# Substitutions in a helical minibinder against a Kyanoviridae DUF1825 protein

The binder covered a long, almost entirely helical surface of its target, a DUF1825 domain-containing protein from Kyanoviridae. Leucine, isoleucine, methionine and aromatic side chains made up much of that surface, with polar and charged residues scattered among them.

Target sequence: MSFLDSEYVRASLVDIHELQEDIYKDVMRFPHMTDTEKYEHISKLEELLEKQKIMYTRVALSDDPEAIQIKENIVDAAKMLGVPGEVDPGTLFDSMYQTITRLKGMLEETLDD

Starting binder, 63 residues: MSKKKKKILIKIVEAIAELIAILRIIYPAMVGPLSKEELKKFYKKRKKVEKKIVKKLEKELDQ

The predicted pose of the binder on its target:
């Protein structure tokens, strides 16, 4: 059974896709959300990032030839996205987590005292 | 809504859209191989969409 044939892997990829679309469809509404809804939207984004990081970790730890090829594809994609300098997937995910923390701080600045 | 609050919210939306676009480019790499040329095309298309989103929000919030 190849890496992508695993029921767990397939289910996780479906979850990732659905969460991505859910977050994306509501982004235009973000300024009009309540404060609770805004935090929930950012929490969904954080959940998505965690799911993708976990999937990458499973790919990176697998000896399956298909997973090895997938890891190389993810590394190549991360390098194409990373500018300036060289960016591996771990560094990219870490920078995205830092961005989420910054977004929460920015949201706090919009709250009325 | 104050102009400061509006600018912060638009910056948050732009950042969210960028993170989603990055993750959507990584996602196809997980489900199958993409060439470097295809990845560059997705990245350029993502930047175009982000600019359109920001422009639309600026108009809607300015009325």
């Amino acid at each position: 059974m190849s890496f992508l044939d695993s029921e767990y892997v397939r289910a996780s990829l479906v979850d990732i896709h659905e969460l991505q679309e859910d977050i994306y469809k509501d982004v235009m509404r973000f300024p009009h959300m309540t404060d609770t809804e805004k935090y929930e939207h950012i929490s969904k984004l954080e959940e998505l990032l965690e799911k993708q990081k976990i999937m990458y970790t499973r790919v990176a730890l697998s000896d399956d030839p298909e997973a090895i090829q997938i890891k190389e594809n993810i590394v190549d994609a991360a390098k194409m996205l990373g500018v300036p300098g060289e960016v591996d997937p771990g560094t990219l995910f870490d920078s995205m987590y830092q961005t989420i923390t910054r977004l929460k701080g920015m949201l706090e600045e919009t709250l009325d005292d | 809504m104050s102009k400061k609050k509006k600018k912060i919210l638009i910056k948050i939306v732009e950042a969210i859209a960028e993170l989603i676009a990055i993750l959507r480019i990584i996602y196809p790499a997980m489900v199958g191989p993409l060439s470097k040329e295809e990845l560059k095309k997705f990245y350029k298309k993502r930047k175009k969409v982000e600019k359109k989103i920001v422009k639309k929000l600026e108009k809607e919030l300015d009325q």

The binder's first helix supplied most of the interface, and its second helix, following a short loop, added further contacts. Nothing here was measured: all structures and outcomes came from computational prediction. Each mutant was made from the best design so far, called the incumbent, and compared with it.

## M1L/L23F

The prediction flagged M1L/L23F as probably indistinguishable from the incumbent, at this point the starting design. Binder Leu23 lay against target Leu48, Gln52 and Met96. The larger Phe23 also reached target Leu45 and Leu49, but the backbone hydrogen bond to Gln52 disappeared, so the changes may have cancelled. Binder residue 1 hardly engaged the target in either form. Neither substitution was kept.

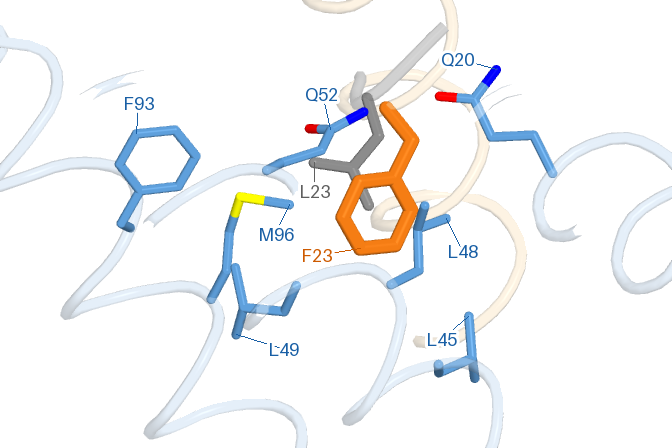
L23F near target Leu45, Leu48, Leu49, Gln52 and Met96, with the old side chain gray, the new one orange and target residues blue. In every panel, a dashed line is a polar contact in that particular model; a bond that most other predictions lack is treated as absent in the text.

## I16V/I26A

Introduced into the incumbent, I16V/I26A produced a large loss in predicted binding and was dropped. Binder Ile16 had sat among target Val27, Phe30, His41 and Leu45, while binder Ile26 only grazed the surface. The mutant could not be placed reliably on the target. Both substitutions removed hydrophobic bulk, which plausibly left gaps, but their effects could not be separated.

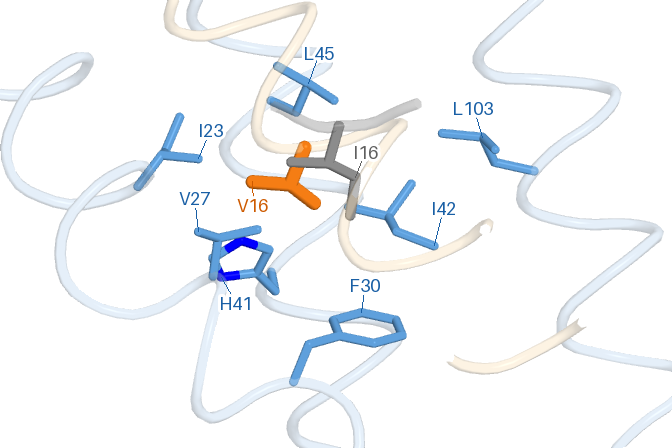
I16V laid onto the earlier pose, near target Val27, Phe30, His41 and Leu45.

## I16T/L61Q

I16T/L61Q versus the incumbent, in predicted binding: a large advantage to the incumbent, which stayed. Again no dependable binding geometry emerged. Binder Leu61 had made no consistent contact, so suspicion fell on position 16, where threonine would put a shorter, polar side chain into largely hydrophobic surroundings. Both mutants at this position were consistent with a need for isoleucine's full bulk.

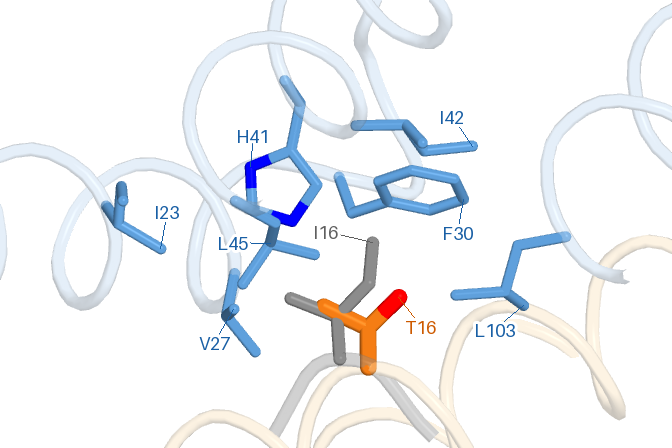
I16T among target Ile23, Val27, Phe30, His41 and Leu45.

## A17L/V49A

The prediction flagged A17L/V49A as probably tighter than the incumbent, and both substitutions were carried forward. Binder Ala17 had scarcely reached target Val27, whereas Leu17 rested against both Val27 and Tyr24. Binder residue 49 only brushed target Tyr24 before and after, and binder Ile53 gained contact with that ring. Better coverage of this hydrophobic patch was the likeliest explanation.

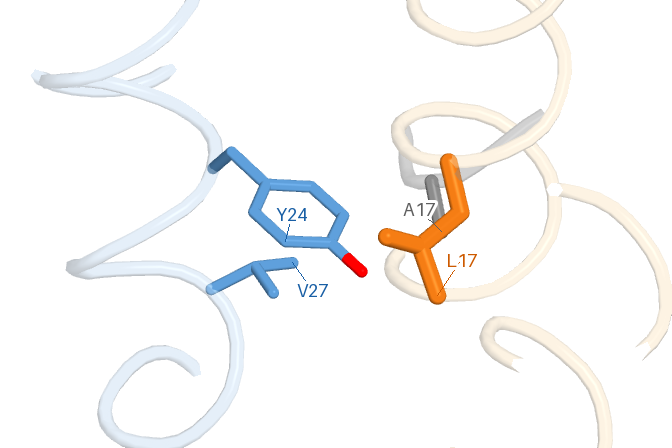
A17L beside target Tyr24 and Val27.

## I20L/L23M

Introduced into the incumbent, I20L/L23M produced no net change in modelled binding and was not retained. Binder Leu20 kept isoleucine's contacts with target Ile23 and Tyr24 and added Leu45. Binder Met23 extended to target Leu45 and Leu49 and made a backbone hydrogen bond to Gln52. As with phenylalanine at this position, reaching more neighbours brought no evident benefit.

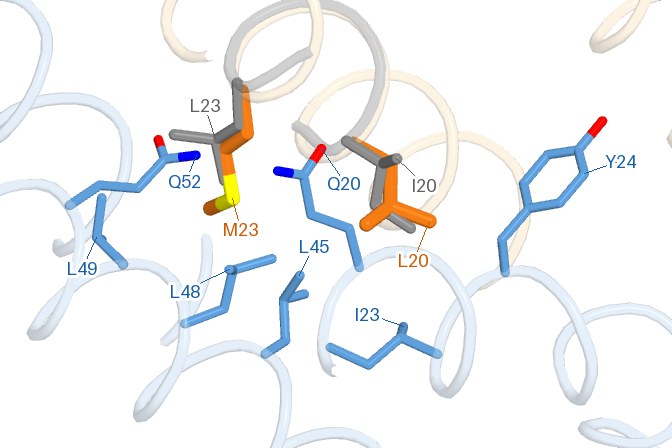
L23M and I20L with target Ile23, Tyr24, Leu45, Leu48, Leu49 and Gln52.

## K5Y/I12L

For K5Y/I12L versus the incumbent, the predicted binding advantage went to the incumbent, so the pair was discarded. Binder Tyr5 gave up lysine's salt bridge to target Asp113 and hydrogen-bonded to target Lys38. Binder Leu12 still met target Phe30, Leu103 and Met106 but lost Leu107, and binder Leu9 came away from target Phe30, Lys38 and Thr110. Other replacements would be needed to tell whether the lost charge, the bulky ring or the altered branching was responsible.

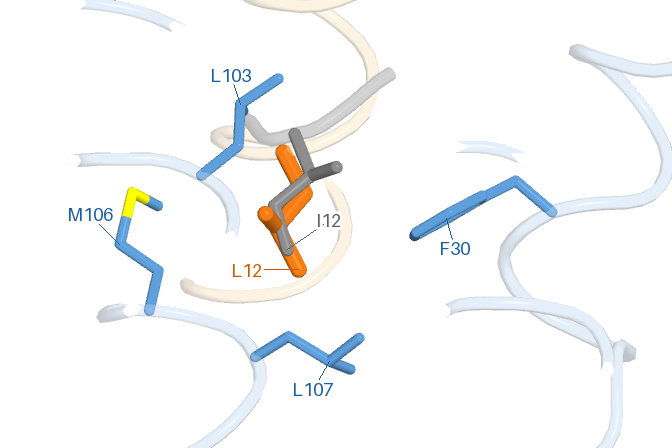
I12L among target Phe30, Leu103, Met106 and Leu107.

## I20V/V31M/K36R

I20V/V31M/K36R was flagged as probably indistinguishable from the incumbent in predicted binding and was left behind. The shorter binder Val20 only skimmed target Ile23 and Tyr24, and binder Arg36 had less contact with target Asp76 than lysine had. Binder Met31 met target Leu13, as valine had. Position 20 seemed fairly tolerant of trimming.

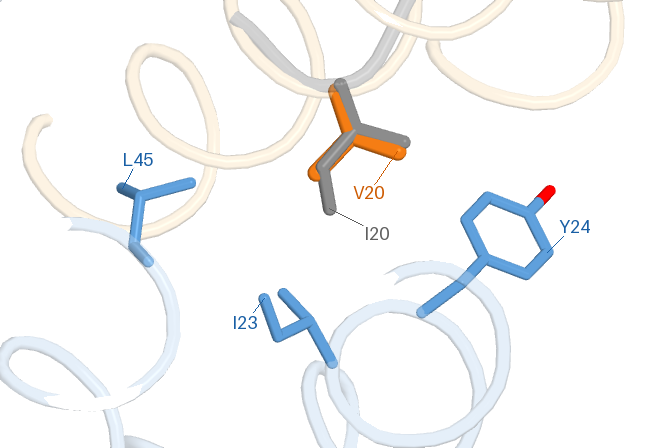
I20V near target Ile23, Tyr24 and Leu45.

## M1Q/K5V/I26V

Added to the incumbent, M1Q/K5V/I26V made no net difference to computed binding and was not adopted. Binder Val5 kept contact with target Thr110 but lost the salt bridge to Asp113, which suggested that this charge pair was dispensable. Binder Val26 preserved the contact with target Ile74, and binder residue 1 remained peripheral.

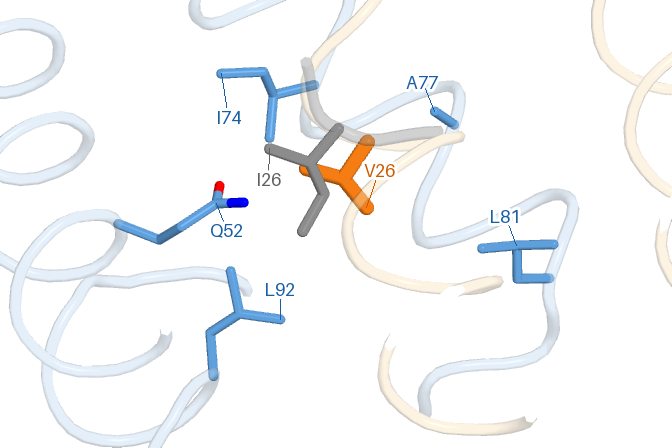
I26V with target Gln52, Ile74, Ala77, Leu81 and Leu92.

## L9H/P33N/K36I

L9H/P33N/K36I versus the incumbent, in predicted binding: advantage to the mutant, which took over. Binder His9 retained leucine's contacts with target Phe30, Pro31 and Thr110 and formed a hydrogen bond to target Lys38. An imidazole offers both a flat face and an acceptor nitrogen, which may have suited this mixed patch.

Binder Ile36 kept lysine's contact with target Asp76 and added the hydrophobic Met80, which binder Tyr43 now also reached. Binder Asn33, like the proline before it, had no stable partner. The gain could have come from either end of the interface.

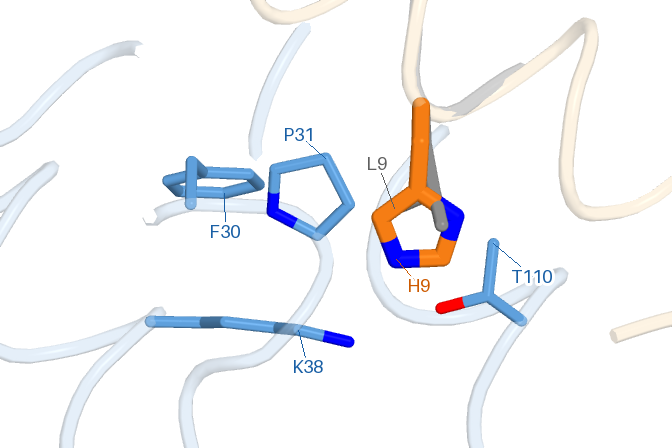
L9H with target Phe30, Pro31, Lys38 and Thr110.

## K5P/A29W

The prediction flagged K5P/A29W as probably far looser than the incumbent, and it was rejected. Binder Ala29 had fitted against target Asn73 and Ile74, its backbone hydrogen-bonded to Asn73, while binder Lys5 had engaged target Thr110 and Asp113. The mutant gave no trustworthy complex. Tryptophan may have been too large for alanine's place, and proline, lacking an amide hydrogen, may have disturbed the helix.

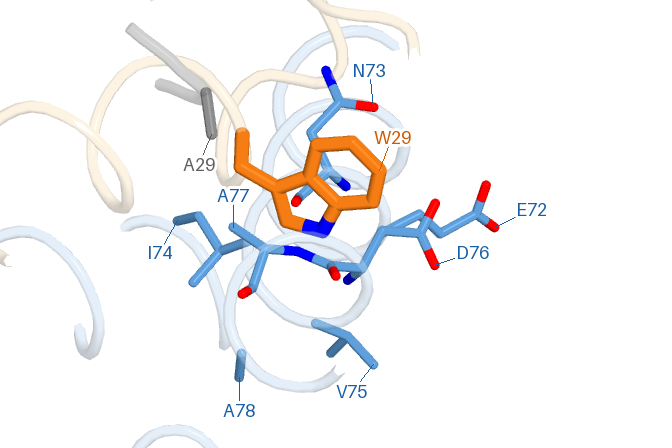
A29W laid onto the earlier pose, near target Asn73, Ile74, Asp76 and Ala77.

## I8F/L39M

Introduced into the incumbent, I8F/L39M produced a loss in predicted binding and was dropped. Binder Phe8 added target Leu107 to isoleucine's Met106 and Thr110, and binder Met39 settled against target Ala77 and Met80, which leucine had only grazed. However, the binder shifted, and its Lys5 and His9 both lost hold of target Thr110. The local gains apparently came at the expense of the overall fit.

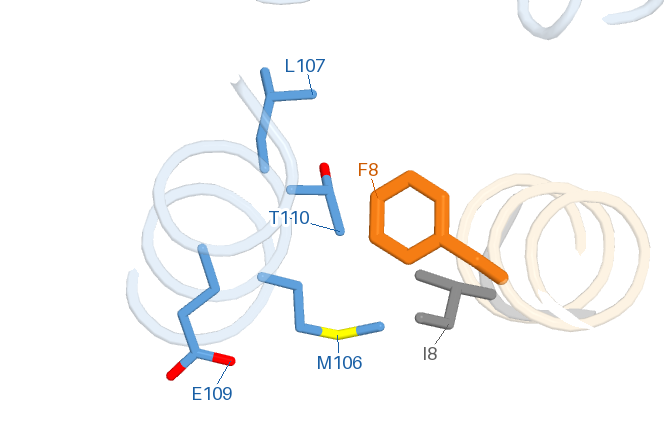
I8F beside target Met106, Leu107, Glu109 and Thr110.

## S2T/I20L

Set against the incumbent, S2T/I20L had the advantage in predicted binding and replaced it. Binder Leu20 met target Ile23 and Tyr24 just as isoleucine had, and binder residue 2 had no lasting contact either way. The contacts did not explain the gain, and since I20L had earlier tied when paired with L23M, it could not be credited alone.

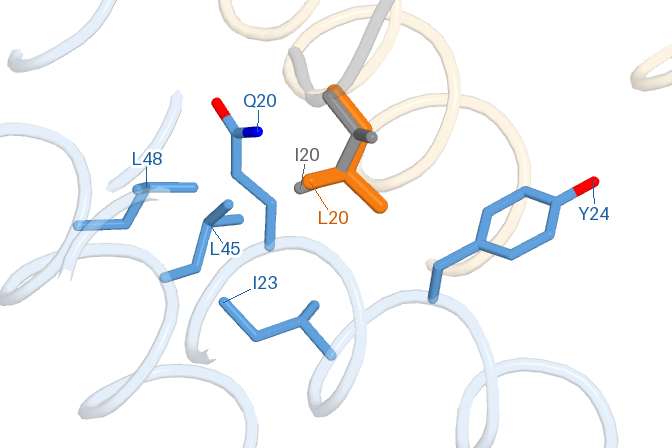
I20L among target Gln20, Ile23, Tyr24, Leu45 and Leu48.

## L23Y/L57I

The prediction marked L23Y/L57I as probably looser than the incumbent, and neither substitution was kept. Binder Tyr23 reached target Gln20 and Leu49 and hydrogen-bonded to the backbone of target Leu45, but lost its own backbone bond to Gln52. Binder Ile57 kept target Met28 and lost Pro31. Since phenylalanine and methionine had been tolerated at position 23, the cost may have lain in burying a hydroxyl, or in the contact lost at position 57.

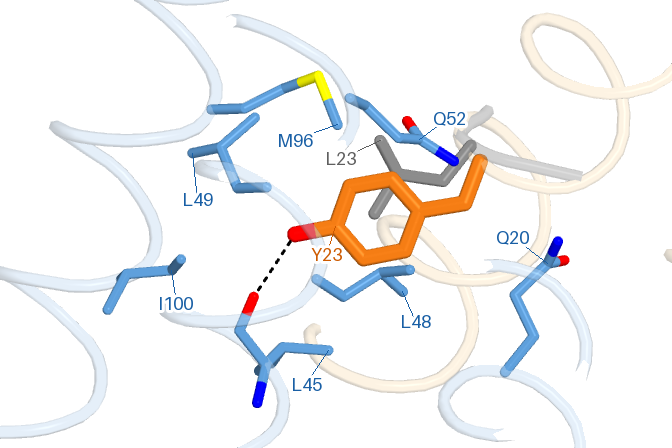
L23Y with target Gln20, Leu45, Leu48, Leu49, Gln52 and Met96.

## I8M/P28A/L39Y

Introduced into the incumbent, I8M/P28A/L39Y produced a gain in modelled binding, and all three were carried forward. Binder Met8 covered target Met106 and Thr110 as isoleucine had. Binder residue 28 still had no steady partner, and binder Tyr39 only brushed target Asn73 and Met80.

The new contacts appeared elsewhere: binder Ile25 met target Ala77, binder Met30 met target Leu13, and the backbone of binder Gly32 hydrogen-bonded to target Asn73. Removing the proline may have let the end of the first helix settle, although no mutant isolated that effect.

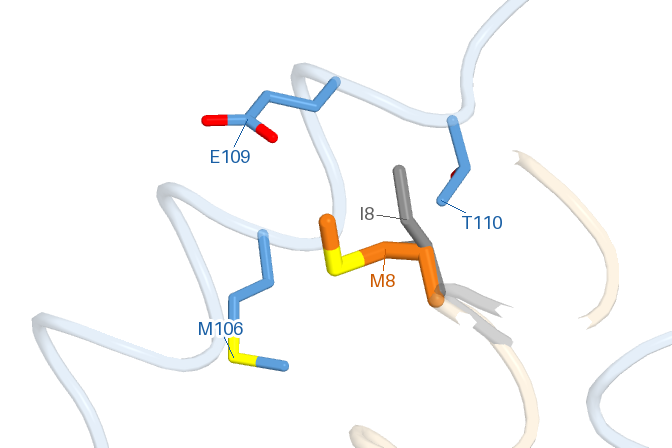
I8M beside target Met106, Glu109 and Thr110.

## R24K/G32S

R24K/G32S versus the incumbent, in computed binding: advantage to the mutant, which became the new incumbent. Binder Lys24 preserved arginine's salt bridge to target Glu21, gave up contact with target Tyr24 and gained a backbone hydrogen bond to target Gln20. Binder Arg46 now lay against that tyrosine. Binder Ser32 kept the backbone bond to target Asn73, and binder Asn33 also bonded to it. The added polar interactions plausibly contributed.

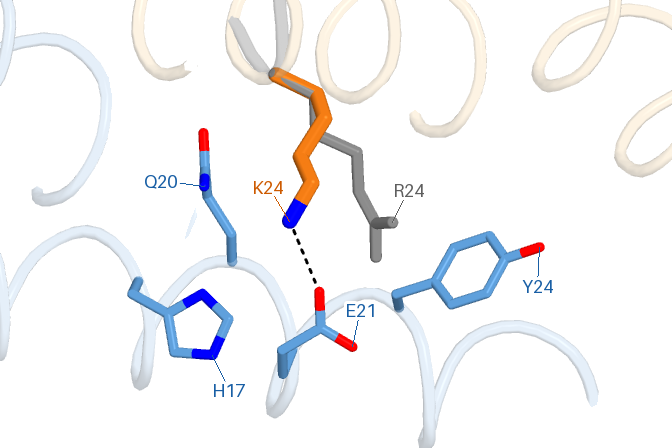
R24K with target His17, Gln20, Glu21 and Tyr24.

## I22M/L57M

The prediction flagged I22M/L57M as probably indistinguishable from the incumbent, which stayed. Binder Met22 retained target Leu81, Leu92 and Met96, and binder Met57 retained target Met28 and Pro31. Flexible methionine appeared to cover these hydrophobic patches about as well as the branched residues had.

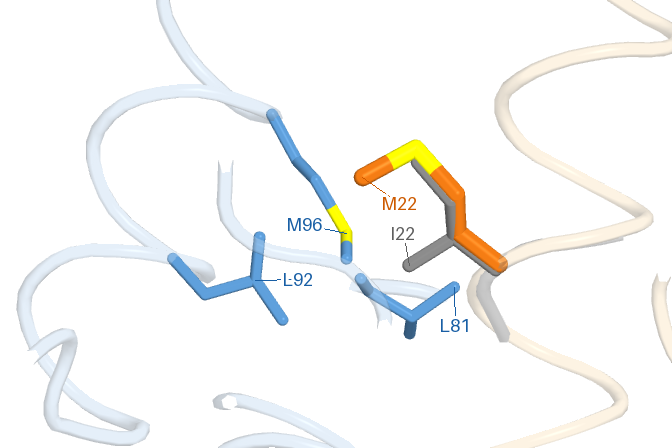
I22M against target Leu81, Leu92 and Met96.

## L19Y/I53V

Placed in the incumbent, L19Y/I53V gave no net change in expected binding and was not kept. Binder Tyr19 held leucine's contacts with target Leu45, Met96, Thr99 and Ile100, added Leu49 and hydrogen-bonded to the backbone of Leu45. Meanwhile, binder Ile12 and Ala15 lost target Leu103, and the shorter binder Val53 lost target Tyr24. Gains and losses may have balanced.

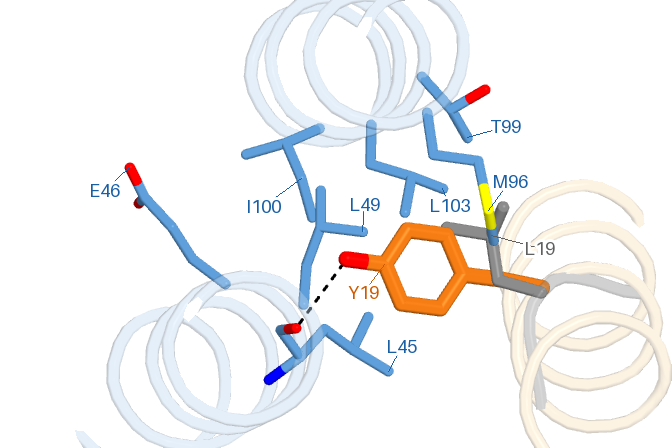
L19Y among target Leu45, Leu49, Met96, Thr99 and Ile100.

## K5I/L17P

For K5I/L17P versus the incumbent, predicted binding favored the incumbent by a wide margin, and the pair was discarded. Binder Lys5 had touched target Thr110, and binder Leu17 had covered target Tyr24 and Val27, but the mutant could not be positioned with confidence. Because valine had been tolerated at position 5, Pro17 was the likelier cause: it would remove leucine's reach and could kink the main binding helix.

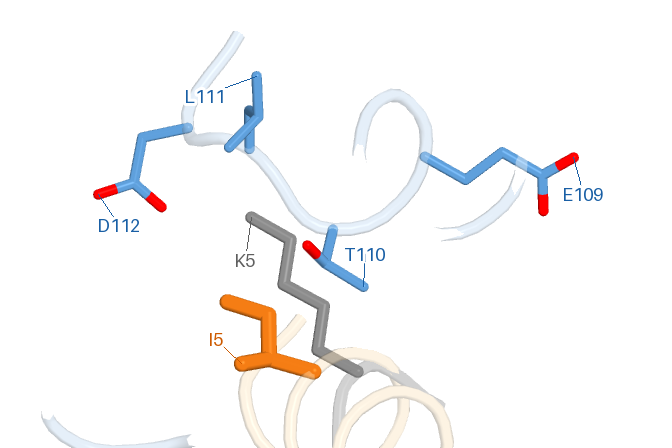
K5I laid onto the earlier pose, near target Glu109, Thr110, Leu111 and Asp112.

## The final design and what the target favored

The best design was the incumbent established by R24K/G32S. It carried S2T/I8M/L9H/A17L/I20L/R24K/P28A/G32S/P33N/K36I/L39Y/V49A and was predicted to bind far better than the starting design, with a confidently modelled interface.

Final binder: MTKKKKKMHIKIVEAILELLAILKIIYAAMVSNLSIEEYKKFYKKRKKAEKKIVKKLEKELDQ

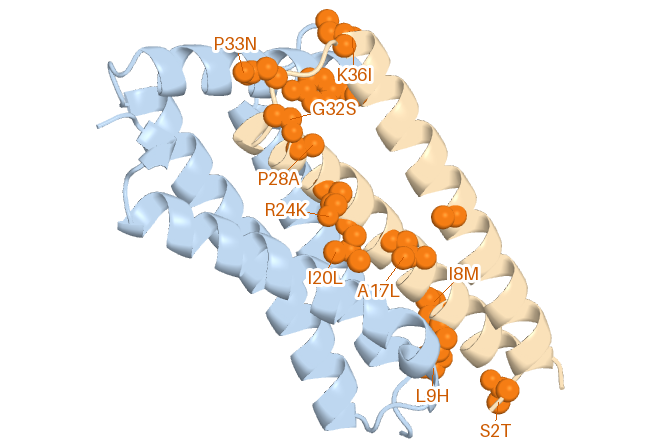
The final complex, with the target pale blue, the binder pale orange and side chains that differ from the start as orange spheres.

The predictions favored an unbroken first helix with a mostly aliphatic face. Binder Ile12 and Ile16 carried the region around target Phe30 and Leu103, binder Leu17 and Leu20 covered target Tyr24, and binder Leu19, Ile22 and Leu23 gathered around target Met96. On the second helix, binder Ile36 and Tyr43 supplied hydrophobic cover for target Met80, as binder Ile53 and Leu57 did for target Met28.

Polar groups were favored where they had specific partners: histidine at binder position 9 for target Lys38, a positive charge at binder position 24 for target Glu21, and a loop able to hydrogen-bond to target Asn73. Larger or longer side chains at binder positions 19, 22 and 23 came only in mutants that tied or lost.

The predictions argued against adding proline to the first helix, shrinking binder Ile16 or making it polar, and placing large aromatics at binder positions 8 or 29. Because every mutant combined substitutions, each of these preferences remained an inference.